Substitutions in an antibody Fv against a DUF2283 protein

The target is a DUF2283 domain-containing protein from an Actinomycetota bacterium: MRKTFDPDASAIYVYVDENADVTRSVSFCDSISIDFASDSHPVGIEVLAVDEAGVPLDMTQIHHALAKHPFPAGAAELIAQPCAPVANL

Starting Fv, with heavy (HC) and light (LC) chains each numbered sequentially: VH: EVKLEESGGGLVQPGGSMKLSCVASGFSLSKALVNWVRQSPEKGLDWVAEIMTKGSNYVTHYAESVKGRFTISRDDSKNSVYLQMNNLRPEDTGIYYCTPLYNNHWYWGQGTLVTVSA VL: DVVMTQTPLSLPVSLGDQASISCRSSQSLVRHGGRTFLHWFLQKPGQSPKLLIYKVSNRASGVPERFSGSGSGTDFTLKISRVEAEDLGVYFCSQSSYETITFGGGTKLEIK

Co-folded model of the target and the binder:
């Protein structure tokens, strides 16, 4: 799994399968959407409402989404992990 | 050849119940998420419900207009999807299509007519 | 819910004409990676709908090259370069970028 952060959109994305063709995208709630491959297994999750380090402001709905959808172990930890700050460059 | 057969439609009074079936041949429904979509002159095409695959824990979604009244289910061993409809209303009248999605292809059956009228 | 607005409602043509059908969404259909789940269906008289175009511009298998889709964000177009008799029917756009799937009201392509 790999996490990316788009500070302009205030969004993070976690890839489960980076090369999968996405055939369906579903909003779990206002701040969480899940992408699905051709056989409908989850291949990515987008989270809005993150801070300047790419950390979600609230993990409650994220835990609900991860309980409902079969993401690999460690997904919650990666979502909560701060991204490298631009100032360290 | 992919073939989808919807059945179980008919005439029912308001407040009644009905169960629709969709059976596939030439294609394994276990690979596809499946939607029910209905069509009427008044509303056009109107999405009803979705059931995802085993790979997504069979998650379901419902249109707000049917939530709590309709239940989508599947039996992959019978290559079938079902729609249980309870507390039917006249505005539920229409042709109901089973619409699997697999590999960016939206399949459509021939539809089964549901008429809700006194 | 995302409202899908199609224009025109009726499109009379002569065979061999170019036809253009517009679909507008009330919200952006763009998802992660620029993916846009906007589709086009054709319902011929007495038949169920069939997929023509998926994800804006991809033709479904067996769909002739005279059909093309384009657009982005909220504005989308289906074009038929040379209308044939088999192309007559009602065209629907649809979006599946959100949990609630929604359809346009349809455009009837008919002979003048």

Every structure and outcome here is computed, and nothing is measured.

Round 1 tries LC p.Tyr98Glu, which ranks about level with the start. Glutamate keeps the backbone hydrogen bond to target Arg24 and adds a hydrogen bond to target Ser27, to no evident benefit. Tyrosine stays.

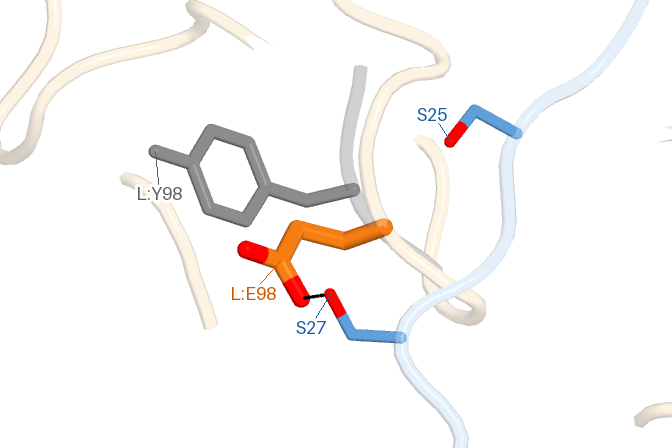
LC p.Tyr98Glu beside target Ser25 and Ser27, with the old side chain gray, the new one orange and the target blue. Here and below, any dashes link polar atoms that lie close in one sampled model; some don't hold up in repeat predictions, and the text doesn't count them.

In round 2, HC p.Met52Phe / HC p.Thr53Ser / LC p.Ser97Thr ranks better and becomes the best design so far. In CDR-H2, Phe52 keeps methionine's contact with target Phe36 and also reaches Ser40. HC Ser53 still bonds to the target's Asp39 backbone, but replaces threonine's packing with hydrogen bonds to target Ser40. LC Thr97, like the serine before it, only grazes the target. Aromatic packing and a small polar neighbour plausibly suit this patch, though no single substitution can take the credit.

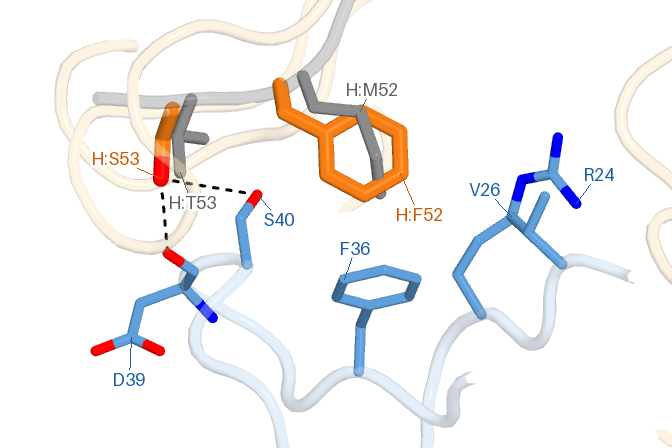
HC p.Met52Phe / HC p.Thr53Ser with target Phe36, Asp39 and Ser40.

HC p.Leu33Gly, in round 3, leaves the ranking about unchanged and is dropped. This CDR-H1 position stops packing against target Arg24, while HC Lys31 and Gly55 gain backbone hydrogen bonds with target Asp39, perhaps offsetting the loss.

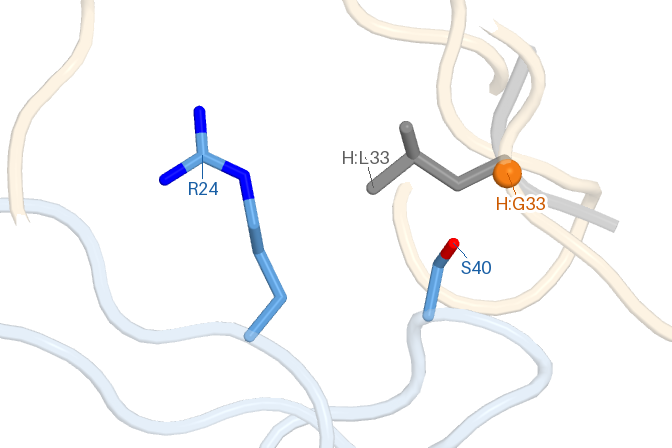
HC p.Leu33Gly with target Arg24 and Ser40.

Round 4 brings LC p.His32Phe / LC p.Ile101Trp, which ranks worse and is discarded. In CDR-L1, phenylalanine still lies against target Tyr13 and Tyr15 and now meets Glu46, but cannot make histidine's hydrogen bond to Tyr15. Tryptophan contacts target Arg24, as isoleucine does. Either the missing bond or the added bulk could be responsible.

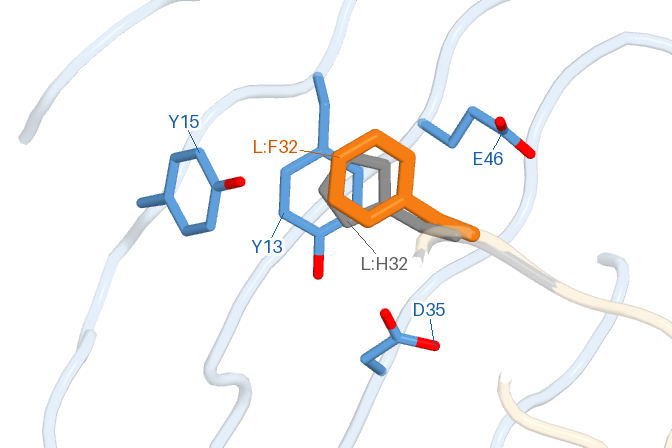
LC p.His32Phe with target Tyr13, Tyr15 and Glu46.

With LC p.Tyr98Gly, round 5 ranks about the same, so tyrosine stays. Packing against target Ser27 disappears while the backbone bond to target Arg24 survives, suggesting that this CDR-L3 position does not need its ring.

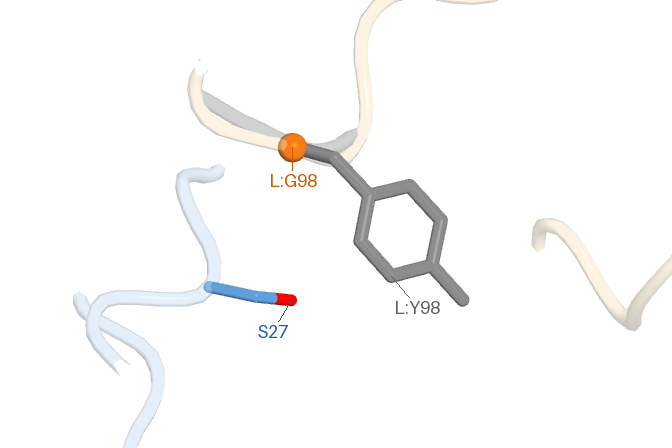
LC p.Tyr98Gly with target Ser27.

Round 6, HC p.Asn57Trp / LC p.Val56Ala, ranks better, and both substitutions carry forward. Where asparagine meets only target Pro70, the broad indole covers Lys68, His69 and Pro70. LC position 56 has no lasting target contact before or after, so tryptophan is the likelier contributor, although it is not tested alone.

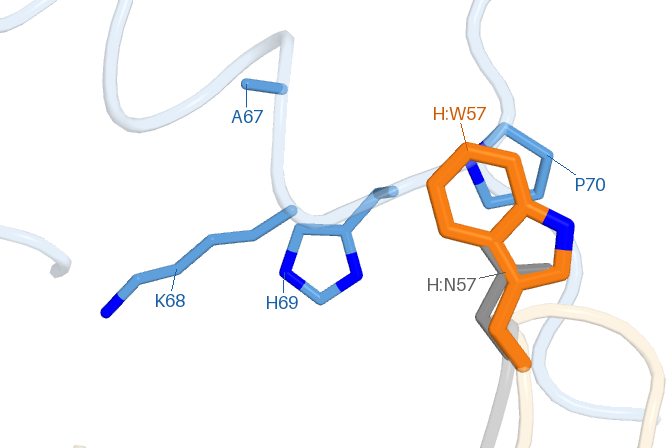
HC p.Asn57Trp with target Lys68, His69 and Pro70.

In round 7, LC p.His32Asp ranks far worse and is discarded. Aspartate loses both the packing and the hydrogen bond with target Tyr15, and puts a negative charge near target Glu46. LC Arg31 also loses its bond to target Ser27. Repulsion probably compounds the loss of the ring.

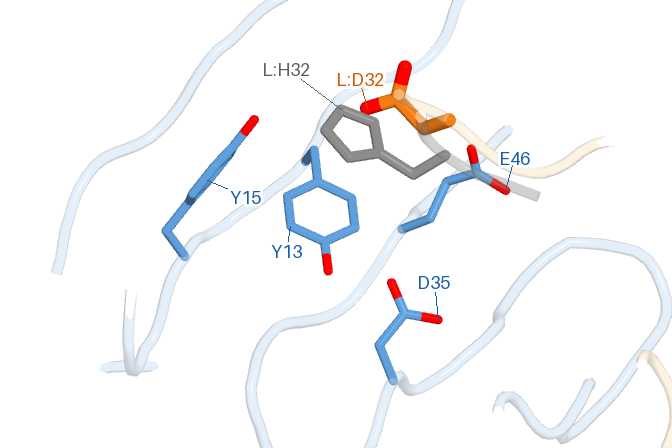
LC p.His32Asp with target Tyr13, Tyr15 and Glu46.

Round 8 tests LC p.Arg35Val, and the ranking hardly moves. Valine gives up arginine's packing against target Val22 and its salt bridge with target Asp35, so these CDR-L1 contacts appear dispensable. Arginine stays.

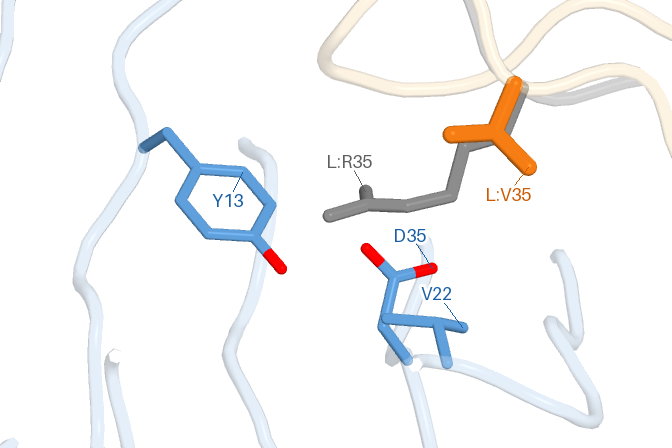
LC p.Arg35Val with target Tyr13, Val22 and Asp35.

HC p.Gly55Arg ranks worse in round 9 and is dropped. Glycine's backbone bond with target Asp39 gives way to a salt bridge with that residue and a hydrogen bond to target His41. Meanwhile HC Ser53 loses a bond to target Ser40, and HC Tyr102 its packing against target Ser38. The long side chain may disturb its neighbours more than its own contacts repay.

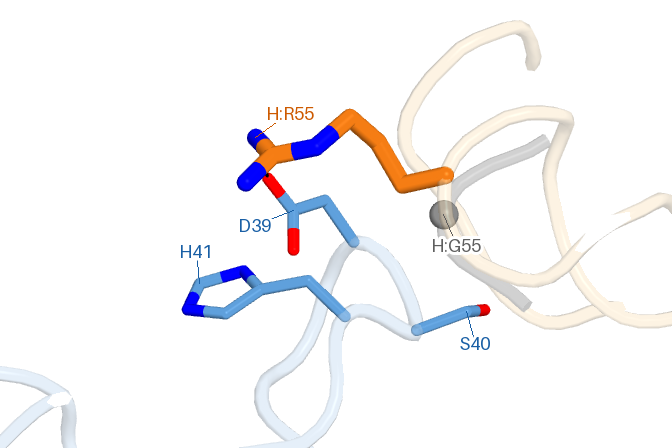
HC p.Gly55Arg with target Asp39, Ser40 and His41.

Round 10 makes HC p.Trp57Ser / HC p.Leu101Thr, which ranks worse, and neither is kept. Serine only brushes target Pro70, where tryptophan spans Lys68 to Pro70. In CDR-H3, threonine loses leucine's packing against target Thr23. This fits a preference for a large side chain at HC 57, but the two effects cannot be separated.

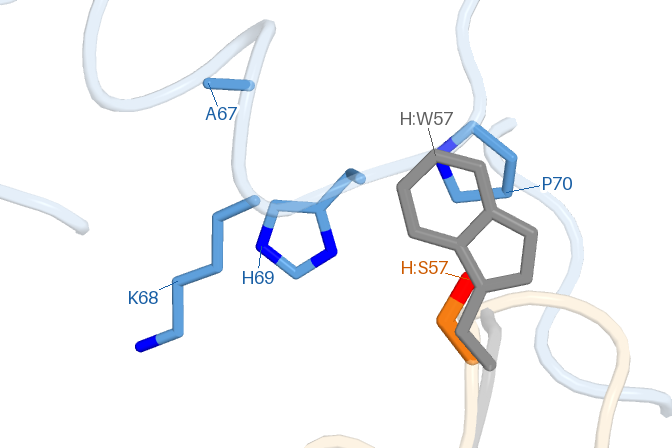
HC p.Trp57Ser with target Lys68, His69 and Pro70.

In round 11, LC p.Tyr98Gln ranks better and becomes the best design so far. Glutamine keeps the backbone bond to target Arg24 and sheds tyrosine's packing against target Ser27, which gains a hydrogen bond from the LC Thr97 backbone. The loop may settle more comfortably, but other contacts are lost, and it remains unclear why glutamine helps where glutamate and glycine do not.

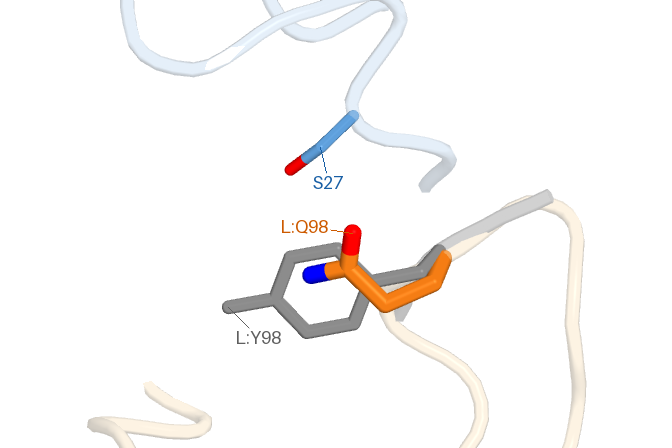
LC p.Tyr98Gln with target Ser27.

Round 12, HC p.Ser53Arg / LC p.His32Tyr, ranks far worse and is discarded. The complex cannot be modelled reliably, so the new contacts are unknown. Serine bonds to target Asp39 and Ser40, and histidine to target Tyr15. A larger residue might fit poorly at either site.

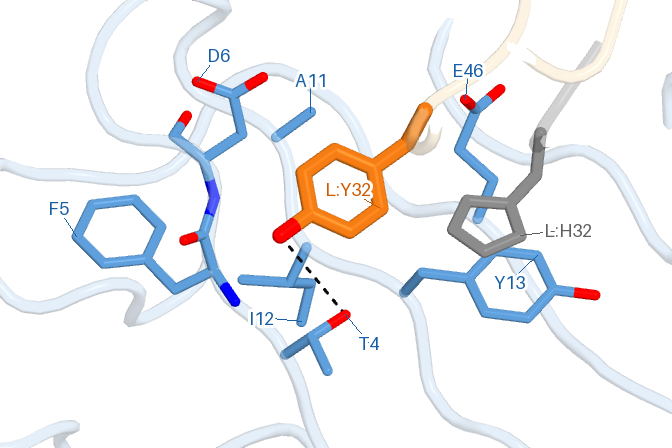
LC p.His32Tyr with target Ala11, Ile12, Tyr13 and Glu46.

HC p.Leu101Val makes little difference to the ranking in round 13, and leucine stays. The shorter valine loses the packing against target Thr23 and Arg24, only skimming Thr23 and Ser38. That tolerance hints that tryptophan is the costlier loss in round 10.

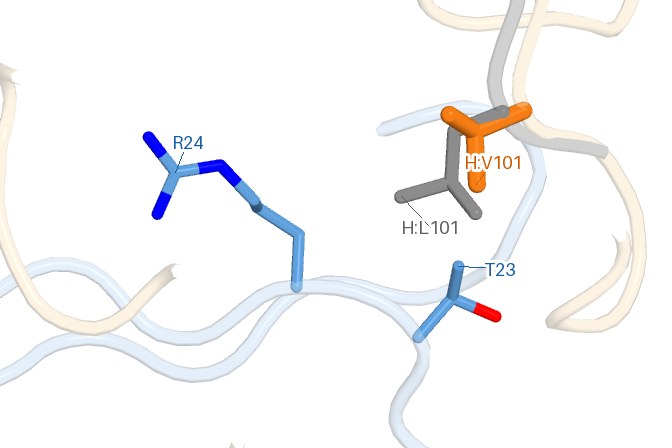
HC p.Leu101Val with target Thr23 and Arg24.

Round 14 tries HC p.Ala32Val, which ranks about level and is not kept. Both residues make only marginal contact with target Ser38, so the extra bulk finds nothing to cover. HC Asn103 loses a hydrogen bond to that serine.

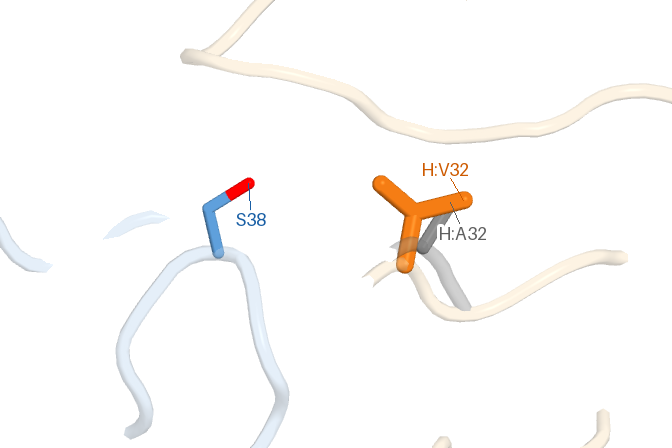
HC p.Ala32Val with target Ser38.

In round 15, HC p.Lys31Leu ranks much the same, and lysine stays. Lysine grazes target Ser38 and Asp39, whereas leucine bonds to Ser38 through its backbone. Neither side chain seems to contribute much.

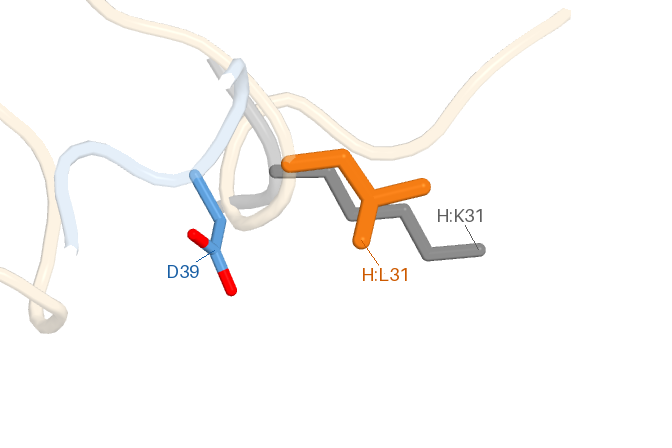
HC p.Lys31Leu with target Asp39.

Round 16 combines HC p.Leu33Ile / HC p.Gly55Glu / HC p.Tyr102Thr, with no clear change in rank, and none is kept. Isoleucine adds packing against target Ser40, and threonine a hydrogen bond to target Ser38. Glutamate trades glycine's backbone bond for packing against target Asp39 and His41, bringing like charges together. Gains and costs may cancel.

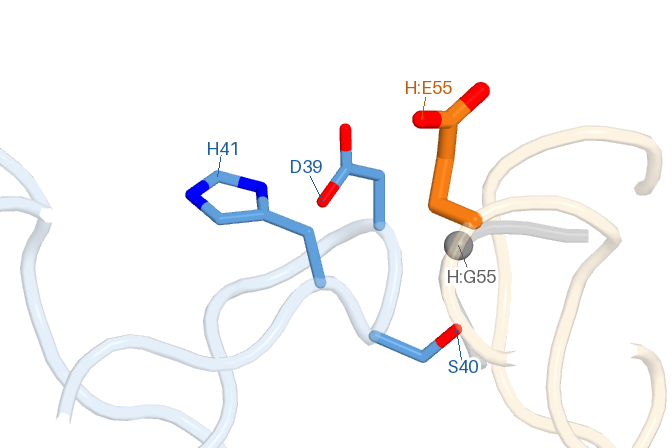
HC p.Gly55Glu with target Asp39, Ser40 and His41.

With HC p.Asn103Ser in round 17, the ranking holds about steady, and asparagine stays. The side-chain hydrogen bond to target Ser38 goes while the backbone one remains, suggesting that the amide is not essential.

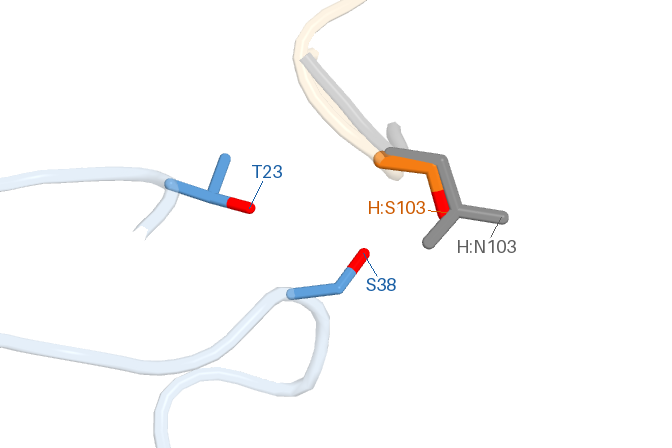
HC p.Asn103Ser with target Thr23 and Ser38.

Round 18, HC p.Gly55Ala, ranks about level and is not adopted. Alanine loses the backbone bond with target Asp39 but rests against Asp39 and His41. Losing that bond alone therefore seems unlikely to explain round 9.

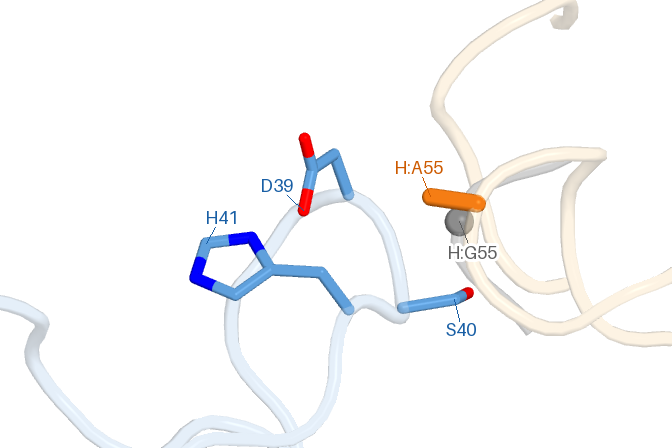
HC p.Gly55Ala with target Asp39, Ser40 and His41.

The overall best design comes from round 11 and carries HC p.Met52Phe / HC p.Thr53Ser / HC p.Asn57Trp / LC p.Val56Ala / LC p.Ser97Thr / LC p.Tyr98Gln. It ranks far better than the start, and its interface is predicted with confidence.

Final sequence: VH: EVKLEESGGGLVQPGGSMKLSCVASGFSLSKALVNWVRQSPEKGLDWVAEIFSKGSWYVTHYAESVKGRFTISRDDSKNSVYLQMNNLRPEDTGIYYCTPLYNNHWYWGQGTLVTVSA VL: DVVMTQTPLSLPVSLGDQASISCRSSQSLVRHGGRTFLHWFLQKPGQSPKLLIYKASNRASGVPERFSGSGSGTDFTLKISRVEAEDLGVYFCSQSTQETITFGGGTKLEIK

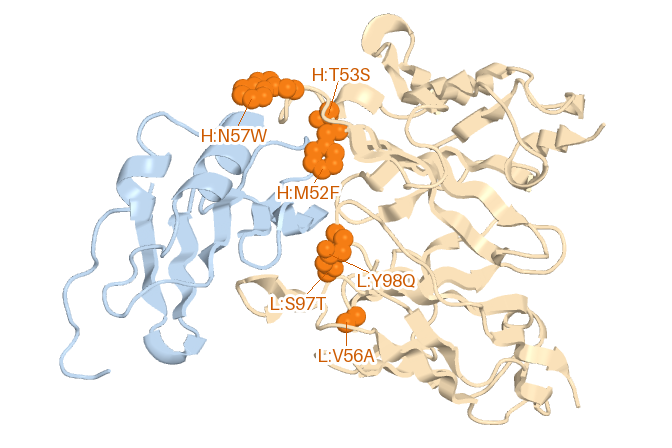
The final complex, with the target pale blue, the binder pale orange and side chains that differ from the start as orange spheres.

Against this target, the predictions favor a CDR-H2 that combines aromatic packing with compact polar contacts: HC Phe52 against target Phe36, HC Trp57 across target Lys68 to Pro70, and HC Ser53 bonding to target Asp39 and Ser40. The evidence for each comes from grouped substitutions. They also favor histidine at LC 32, whose ring both packs and hydrogen-bonds with target Tyr15, and glutamine at LC 98, in a loop whose backbone engages target Arg24 and Ser27. Salt bridges from HC Glu50 to target Arg24 and from LC Lys55 to target Asp21 appear in both the starting and final models, but are untested.

The predictions disfavor an acid at LC 32 near target Glu46, and arginine at HC 55. Combinations that shrink HC 57, enlarge HC 53 or put a bigger ring at LC 32 also fare poorly. The substitutions tried singly at HC 31 to 33, HC 101, HC 103 and LC 35 leave predicted binding about the same.